The target is cytochrome c biogenesis protein CcdA from Acetobacteraceae.

Target sequence: MGIATGRMASVLRGGCLLACMALLGACTRHGQEGYARYRTNCGICHHGGEGLKGEIPPITGRVDRIATSPEGRQYLMHVLLNGLNGPLKIDGVPYNFFMPAFRAHLSDEEIASILSYLATRGDTHPAPVFTAAEVARERTHPLSSSTVADERRRLDAIHPLP

Starting minibinder sequence: SEEDARILNSIVESAQRKMLDMIHKVLASDLSDDEKEDKAYRRSGRIMQKTGRKAKDSGLSDELIKEVLQRVHQKLLELLQKARLGVENISLN

The two are predicted to dock like this:
């Protein structure tokens, strides 16, 4: 019973053995490591992925949809590498928040695993997978956190990101 | 500048004290372990947001705001880990 972890473990505690066994074939090393890194680094603000309306943006069910375009993938990597500060709207709700940068504390593999994990939390099949190589390429181009917010707004003007 | 460094350090120190106070209050509460974690996480998010706003309102550059957020976030992870491991006399050291 010691394999179920985090949010799934909490939700499935009462009857989870059979459901967990059915899902074990779909669990990957990326999913397990990505969840652990998410919980440690992101969960203190984003909690289970729902955020806090008007204060901390939701992320569950959104990363996979954003990652369907090359520009969206780049944006997501920029967010984790450089942070994201400033005003933006999500589902009509205004936010003006401050997210720290992770370029100094998370490796390319760790960032890729977090984003790949978050991509599994939506309805896109197959879920997008991020690689350390693409994160490494984006790491060489530092941006300000406000520049990343401007990037989001430009993408929203073309096709609103979820 | 030297004035910007003073402002940055003051903001970081204030945020770290608020985090420590919050963690001590949560650990002392009657809440279950899951409720303690949830409350500590939600309070941590609020401290991070107020800290960022204070840094911006103080006129710090984007780079200094990034530094403030990074330092406060890393200390918060450290303090939460100590709380999770049951470390006695949790402090800012």
């Amino acid at each position: 019973m010691g394999i179920a972890t985090g949010r799934m473990a909490s939700v499935l505690r009462g009857g989870c053995l059979l459901a967990c066994m059915a899902l074990l074939g779909a669990c990957t090393r990326h999913g397990q490591e990505g969840y652990a890194r998410y919980r440690t680094n992101c969960g203190i603000c984003h909690h289970g992925g729902e955020g806090l309306k008007g204060e901390i943006p939701p992320i569950t069910g959104r990363v996979d949809r954003i990652a369907t375009s090359p520009e969206g993938r780049q944006y997501l990597m920029h967010v984790l590498l450089n942070g994201l500060n400033g005003p933006l709207k999500i589902d009509g709700v205004p936010y003006n928040f401050f997210m720290p940068a992770f370029r100094a504390h998370l490796s390319d593999e760790e960032i890729a695993s977090i984003l790949s994990y978050l991509a599994t939390r939506g309805d896109t099949h197959p879920a997008p997978v991020f690689t350390a190589a693409e994160v490494a390429r984006e790491r060489t181009h530092p941006l300000s956190s406000s520049t990343v917010a401007d990037e989001r707004r430009r993408l929203d003007a073309i096709h609103p990101l979820p | 500048s030297e004035e910007d460094a003073r402002i940055l350090n003051s903001i970081v120190e204030s945020a770290q004290r608020k985090m420590l106070d919050m963690i001590h209050k949560v650990l002392a509460s009657d809440l279950s372990d899951d409720e303690k974690e949830d409350k500590a996480y939600r309070r941590s998010g609020r401290i991070m947001q107020k800290t960022g706003r204070k840094a911006k309102d103080s006129g710090l550059s984007d780079e200094l705001i990034k530094e403030v957020l990074q330092r406060v976030h890393q200390k918060l992870l450290e303090l939460l880990q100590k709380a999770r491991l049951g470390v006695e006399n949790i402090s800012l050291n």

None of these binders has been made or assayed, and every structure and binding effect described is a prediction.

## Candidate 1

Problem: What do G52F in the binder's second helix and D62N in its third do together?

Solution: The candidate scores far below the starting design, which remains the incumbent. Binder Gly52 only grazes target Phe98, and binder Asp62 brushes target Ser144 and Ser146. After the swaps, no reliable bound arrangement is predicted. A ring may not fit where glycine sits, but the two effects cannot be separated here.

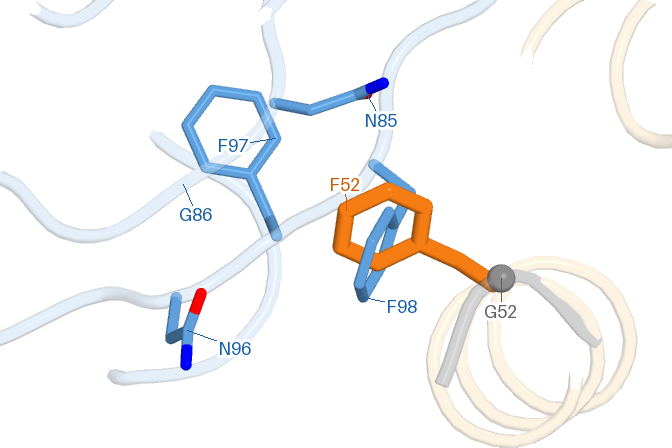
G52F laid onto the incumbent's pose, with the old residue in gray, the new one in orange and target Asn85, Gly86, Asn96, Phe97 and Phe98 in blue. Dashes in these pictures mark polar contacts in a single prediction; the description keeps to bonds found in a majority of the models.

## Candidate 2

Problem: How does the binder fare with L80F in its third helix?

Solution: It is expected to be a stronger binder and becomes the incumbent. Both leucine and phenylalanine rest against target Ile44, and the larger ring may cover that hydrophobic side chain better. Elsewhere, binder Arg46 gains a salt bridge to target Glu55, while binder Met48 loses contact with target Pro100.

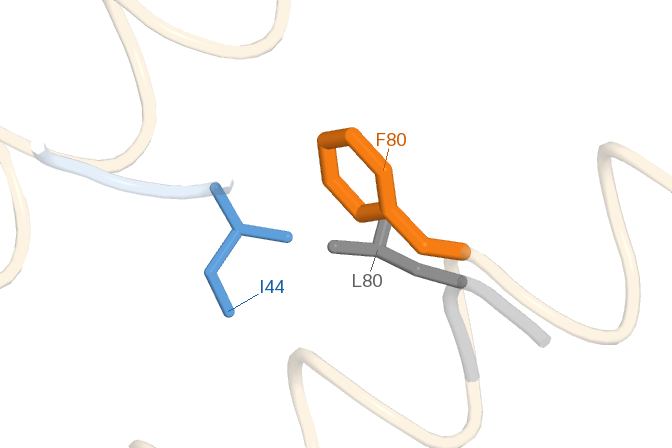
L80F beside target Ile44.

## Candidate 3

Problem: What follows from R53Y in the binder's second helix?

Solution: This candidate scores below the incumbent. Binder Arg53 lies against target Phe98. Tyrosine keeps that contact, touches target Asn96 and hydrogen-bonds to its backbone. These added contacts do not explain the decline.

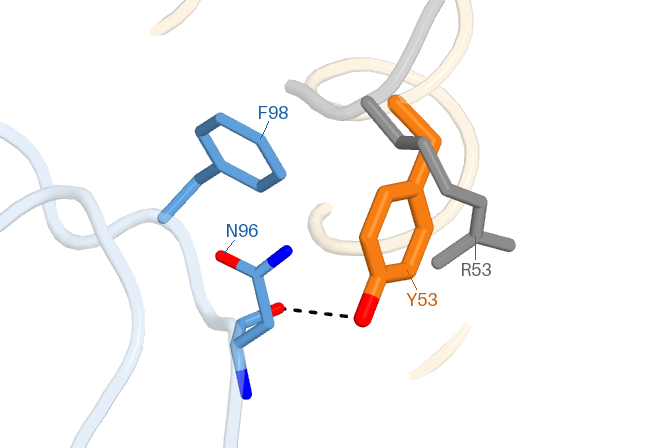
R53Y with target Asn96 and Phe98.

## Candidate 4

Problem: What is the effect of L69E in the binder's third helix?

Solution: A far weaker binder is expected. Binder Leu69 nestles against target Phe98 and Pro100, whereas the glutamate version cannot be placed with confidence. Burying a charge against those nonpolar rings would probably strip it of water without offering a partner in return.

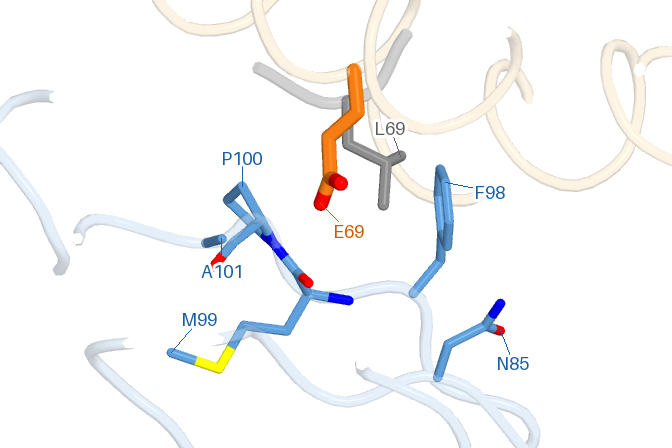
L69E among target Asn85, Phe98, Met99, Pro100 and Ala101.

## Candidate 5

Problem: Where does H73N, in the binder's third helix, leave the design?

Solution: It scores below the incumbent. Binder His73 hydrogen-bonds to the backbone of target Asn41 and touches target Asn41, Pro100 and Phe102. Asparagine keeps only the Pro100 and Phe102 contacts, perhaps being too short to bridge both stretches of the target. Binder Lys66 also stops leaning on target Ala101, and binder Leu77 replaces Gln74 against target His105.

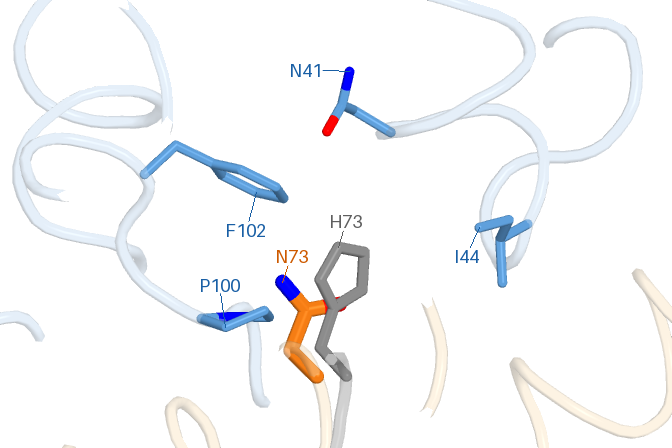
H73N with target Asn41, Ile44, Pro100 and Phe102.

## Candidate 6

Problem: What happens when the binder's third helix takes both D62T and H73M?

Solution: The result is expected to be a much weaker binder. In the incumbent, Asp62 hydrogen-bonds to target Ser146, and binder His73 to the backbone of target Asn41. The candidate yields no trustworthy complex. Methionine cannot replace histidine's hydrogen bond and threonine lacks aspartate's charge, so either swap could contribute.

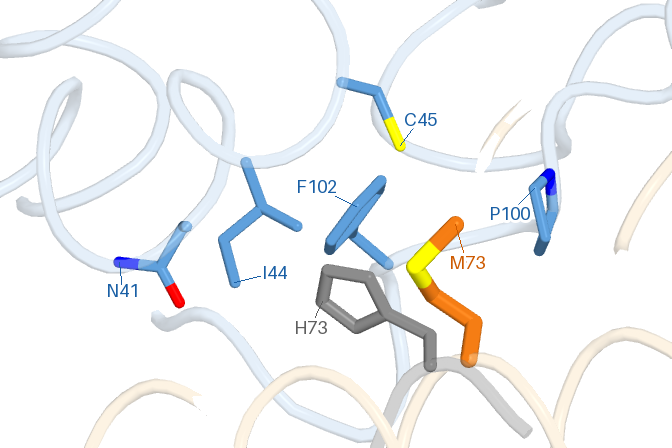
H73M near target Asn41, Ile44, Cys45, Pro100 and Phe102.

## Candidate 7

Problem: How do H73S and F80I, both in the third helix, affect the binder?

Solution: Together they score far below the incumbent. Serine replaces the histidine that spans target Asn41, Pro100 and Phe102, while isoleucine replaces the ring on target Ile44. The binder's position becomes uncertain. Shrinking both side chains may leave too little surface in contact, though the share of each is unknown.

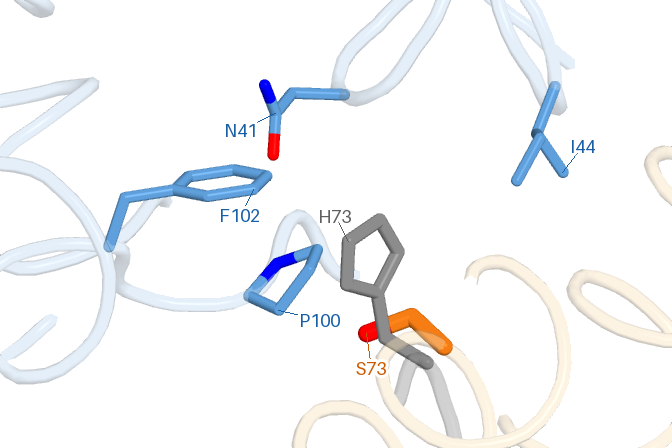
H73S facing target Asn41, Ile44, Pro100 and Phe102.

## Candidate 8

Problem: What comes of pairing D62H with Q70R in the binder's third helix?

Solution: This candidate is expected to be a far weaker binder. Both original side chains make hydrogen bonds, Asp62 to target Ser146 and Gln70 to the backbone of target Ala101. No convincing complex emerges with the replacements. Their greater bulk or the shift toward positive charge may disturb those polar contacts.

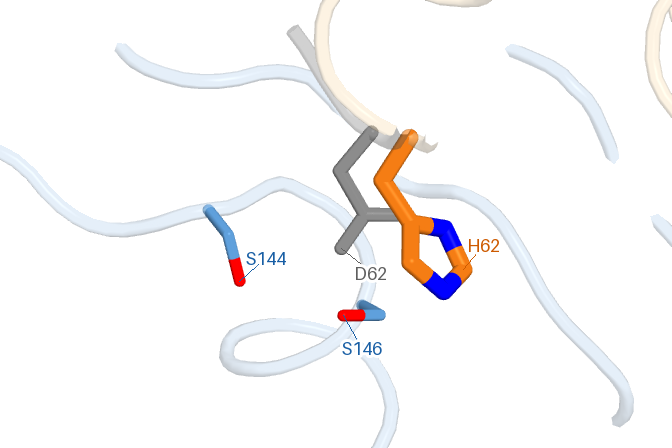
D62H beside target Ser144 and Ser146.

## Candidate 9

Problem: What does G52Y, in the binder's second helix, do by itself?

Solution: It scores far below the incumbent. Binder Gly52 just skims target Phe98, and with tyrosine there the binder finds no dependable placement. Taken with the earlier phenylalanine candidate, this suggests that the helix passes too close to the target to admit an aromatic ring.

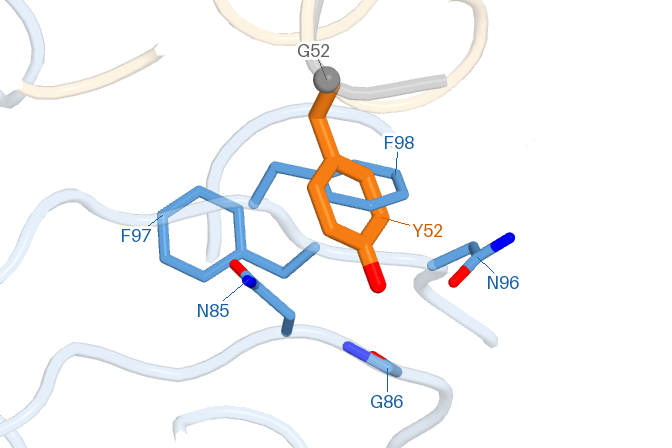
G52Y overlaid on the incumbent's pose, with target Asn85, Gly86, Asn96, Phe97 and Phe98.

## Candidate 10

Problem: How does the binder respond to Q49W in its second helix?

Solution: The expectation is a much weaker binder. Binder Gln49 lies against target Ile56, Phe97 and Phe98, and hydrogen-bonds to the strand backbone at Phe98. With tryptophan, the predicted complex is unreliable. Its broad, rigid ring probably cannot reproduce the fit and hydrogen bond of a slender amide.

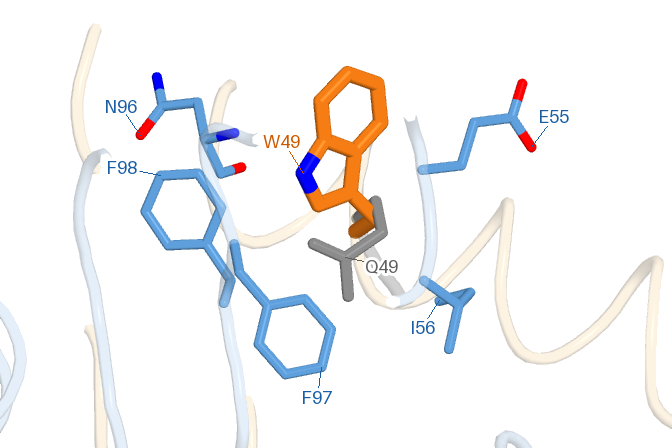
Q49W laid onto the incumbent's pose, with target Glu55, Ile56, Asn96, Phe97 and Phe98.

## Candidate 11

Problem: What is the result of Y41F in the binder's second helix?

Solution: The candidate scores below the incumbent. Either ring contacts target Gly43, Ile44 and His47, so the contacts alone give no reason. Since only a hydroxyl is removed, this position may prefer a side chain with a polar tip.

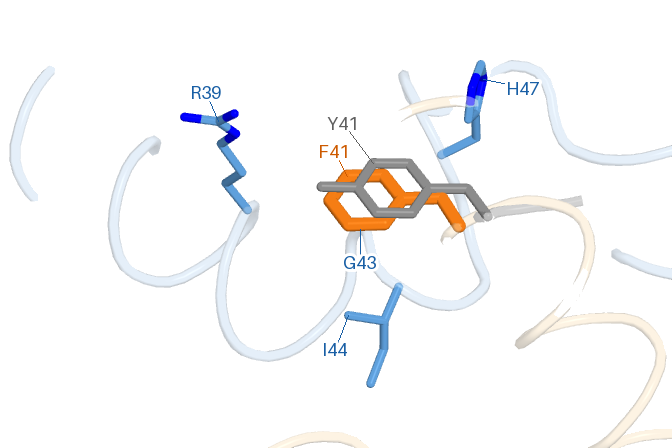
Y41F with target Arg39, Gly43, Ile44 and His47.

## Candidate 12

Problem: How does D62H fare as the binder's only swap?

Solution: It scores far below the incumbent. Histidine still touches target Ser146 but loses the hydrogen bond made by binder Asp62. A small, negatively charged acceptor seems to suit this serine. The swap could by itself account for the decline seen when it is paired with Q70R.

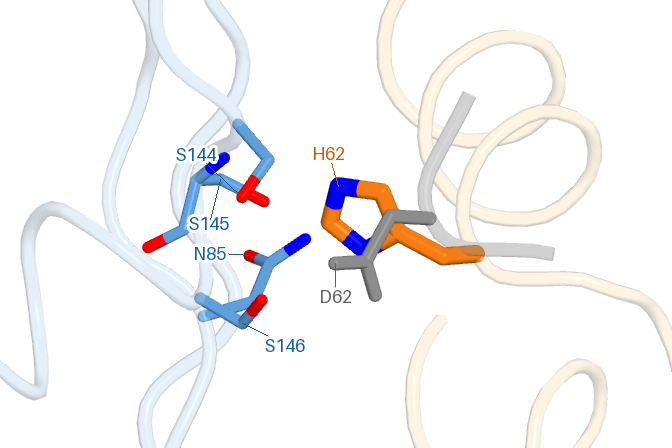
D62H near target Asn85, Ser144, Ser145 and Ser146.

## Candidate 13

Problem: What does the charge reversal K56D do in the binder's second helix?

Solution: A weaker binder is expected. Lysine and aspartate both touch target Phe98, and binder Asp62 gains a hydrogen bond to the backbone of target Ser145. The contacts leave the result unexplained, although lysine's long hydrocarbon stem may be a better neighbor for an aromatic ring.

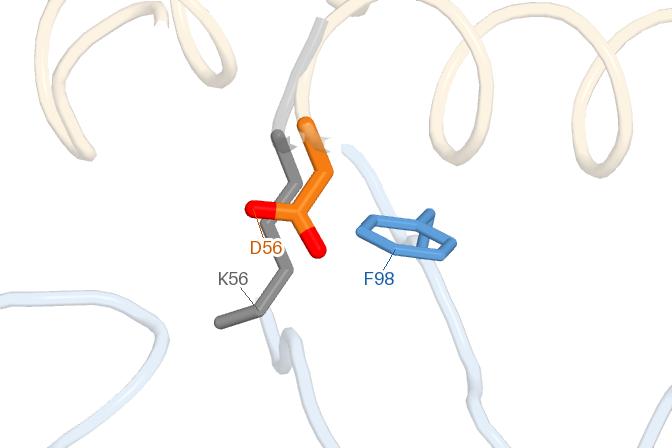
K56D next to target Phe98.

## Candidate 14

Problem: What if the binder carries R46Y in its second helix and L76H in its third?

Solution: The pair scores far below the incumbent. Binder Arg46 forms a salt bridge with target Glu55, and binder Leu76 sits against target Ile44. The candidate has no well-defined place on the target. Tyrosine gives up the charge pairing and histidine brings polarity to a hydrophobic contact, and either or both may be responsible.

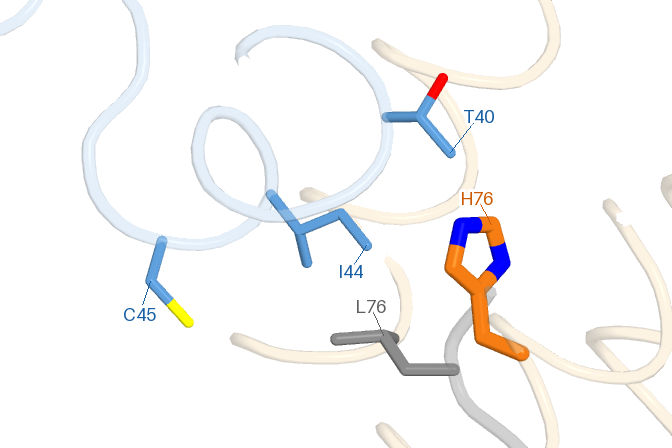
L76H with target Thr40, Ile44 and Cys45.

## Candidate 15

Problem: How do Q49F in the binder's second helix and L77F in its third compare with the incumbent?

Solution: They are expected to give a far weaker binder. The incumbent's Gln49 bonds to the backbone of target Phe98, and its Leu77 touches target Ile44. The new contacts are too uncertain to describe. Phenylalanine cannot make glutamine's hydrogen bond, and the result echoes Q49W, but L77F may also play a part.

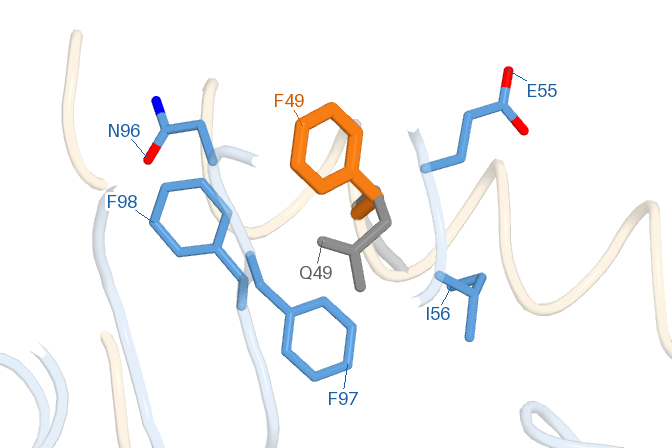
Q49F superposed on the incumbent's pose, with target Glu55, Ile56, Asn96, Phe97 and Phe98.

## Candidate 16

Problem: What do K66Q and L77K do together in the binder's third helix?

Solution: The candidate scores above the incumbent and takes its place, carrying L80F along. Binder Lys66 touches target Ala101 and bonds to the backbone of target Leu143. Glutamine instead hydrogen-bonds to target Asn85 and the backbones of Met99 and Ala101, while resting against Pro100 and Ser145.

At binder position 77, leucine's contact with target Ile44 gives way to a hydrogen bond from lysine to target Asn41, and binder His73 now reaches Ile44. Better-matched polar contacts plausibly explain the gain, but neither swap can be credited alone.

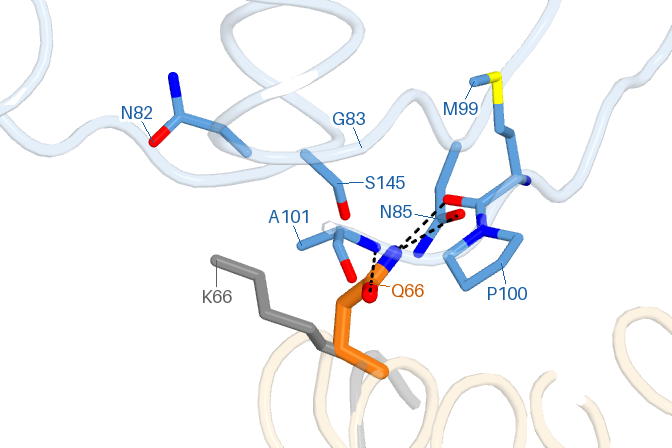
K66Q amid target Asn82, Gly83, Asn85, Met99, Pro100, Ala101 and Ser145.

## Candidate 17

Problem: How does L69F in the binder's third helix turn out?

Solution: It is expected to be a much weaker binder than the incumbent. Phenylalanine keeps leucine's contacts with target Phe98 and Pro100 and adds Met99. Binder Gln70 gains hydrogen bonds to target His105 and the Ala101 backbone, but binder Gln66 loses its bond to target Asn85. The ring may overfill the space and displace its neighbors.

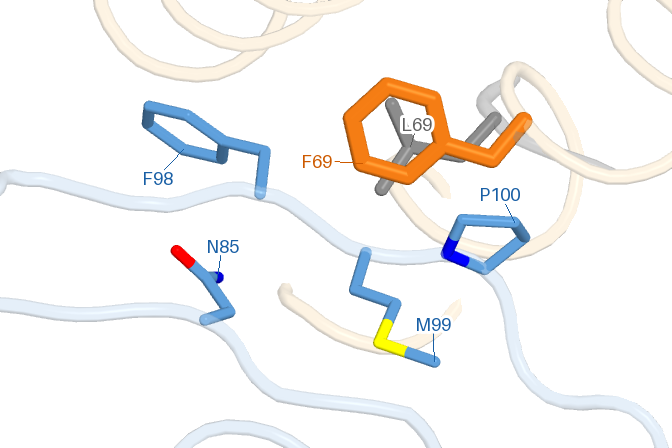
L69F against target Asn85, Phe98, Met99 and Pro100.

## Candidate 18

Problem: What results from Y41E in the binder's second helix with Q70E in its third?

Solution: A stronger binder is expected, and this candidate becomes the incumbent. Binder Glu41 keeps tyrosine's contacts with target Gly43, Ile44 and His47 and adds a hydrogen bond to His47. Binder Gln70 only brushes target Pro100, Ala101 and His105, whereas Glu70 settles against Ala101 and hydrogen-bonds to His105.

Binder Lys77 also gains contact with target Ile44, as does binder Arg84 with target Arg39. Pairing carboxylates with the target's histidines is a plausible source of the gain, though the swaps are not tried separately.

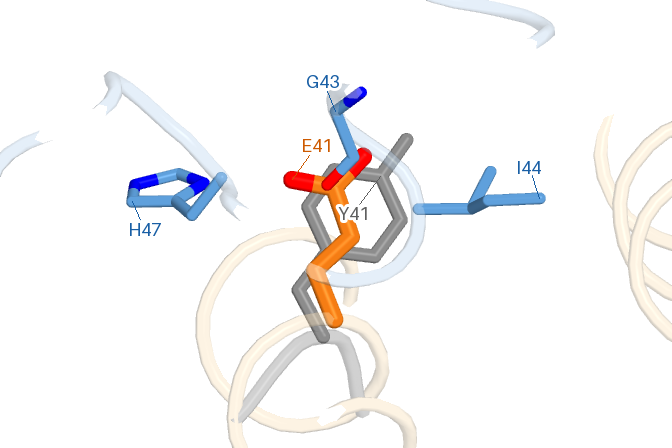
Y41E with target Gly43, Ile44 and His47.

## What the target wants

The best design overall is candidate 18, which carries Y41E, K66Q, Q70E, L77K and L80F. It scores far above the starting design, and its interface is predicted with confidence.

Final sequence: SEEDARILNSIVESAQRKMLDMIHKVLASDLSDDEKEDKAERRSGRIMQKTGRKAKDSGLSDELIQEVLERVHQKLKELFQKARLGVENISLN

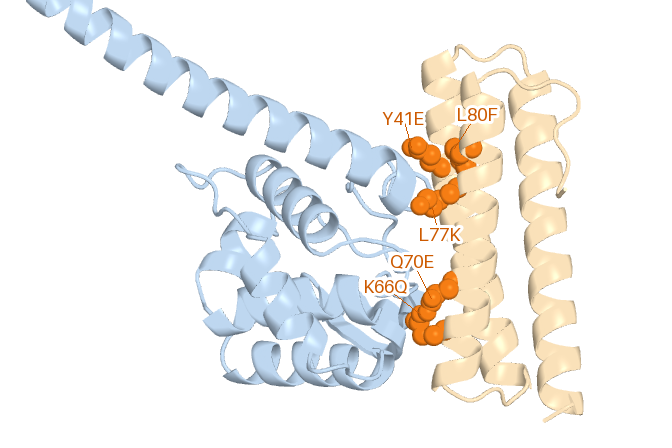
The whole final complex, with the target in pale blue, the binder in pale orange and the side chains that differ from the start as orange spheres.

The predictions favor a binder whose second and third helices cover two hydrophobic patches. On target Phe98 and Pro100, binder position 69 does better with leucine than with a charge or an aromatic ring. Nearby, the binder does best keeping Gly52 small and Arg53 and Lys56 long and positive. On target Ile44, the favored binder residues are the nonpolar Leu76 and Phe80.

Around these patches, the predictions favor polar side chains with specific partners. Binder Gln49, Gln66 and His73 hydrogen-bond to the target's backbone. Binder Asp62 meets target Ser146, binder Lys77 meets target Asn41, and binder Glu41 and Glu70 pair with target His47 and His105. Salt bridges join binder Glu37 and Arg46 to target Arg39 and Glu55. The support for Glu41, Gln66, Glu70 and Lys77 comes from paired swaps.

The predictions argue against aromatic rings at binder positions 49, 52, 53 and 69, against acids at 56 and 69, and against replacing Asp62 or His73 with side chains that give up their hydrogen bonds.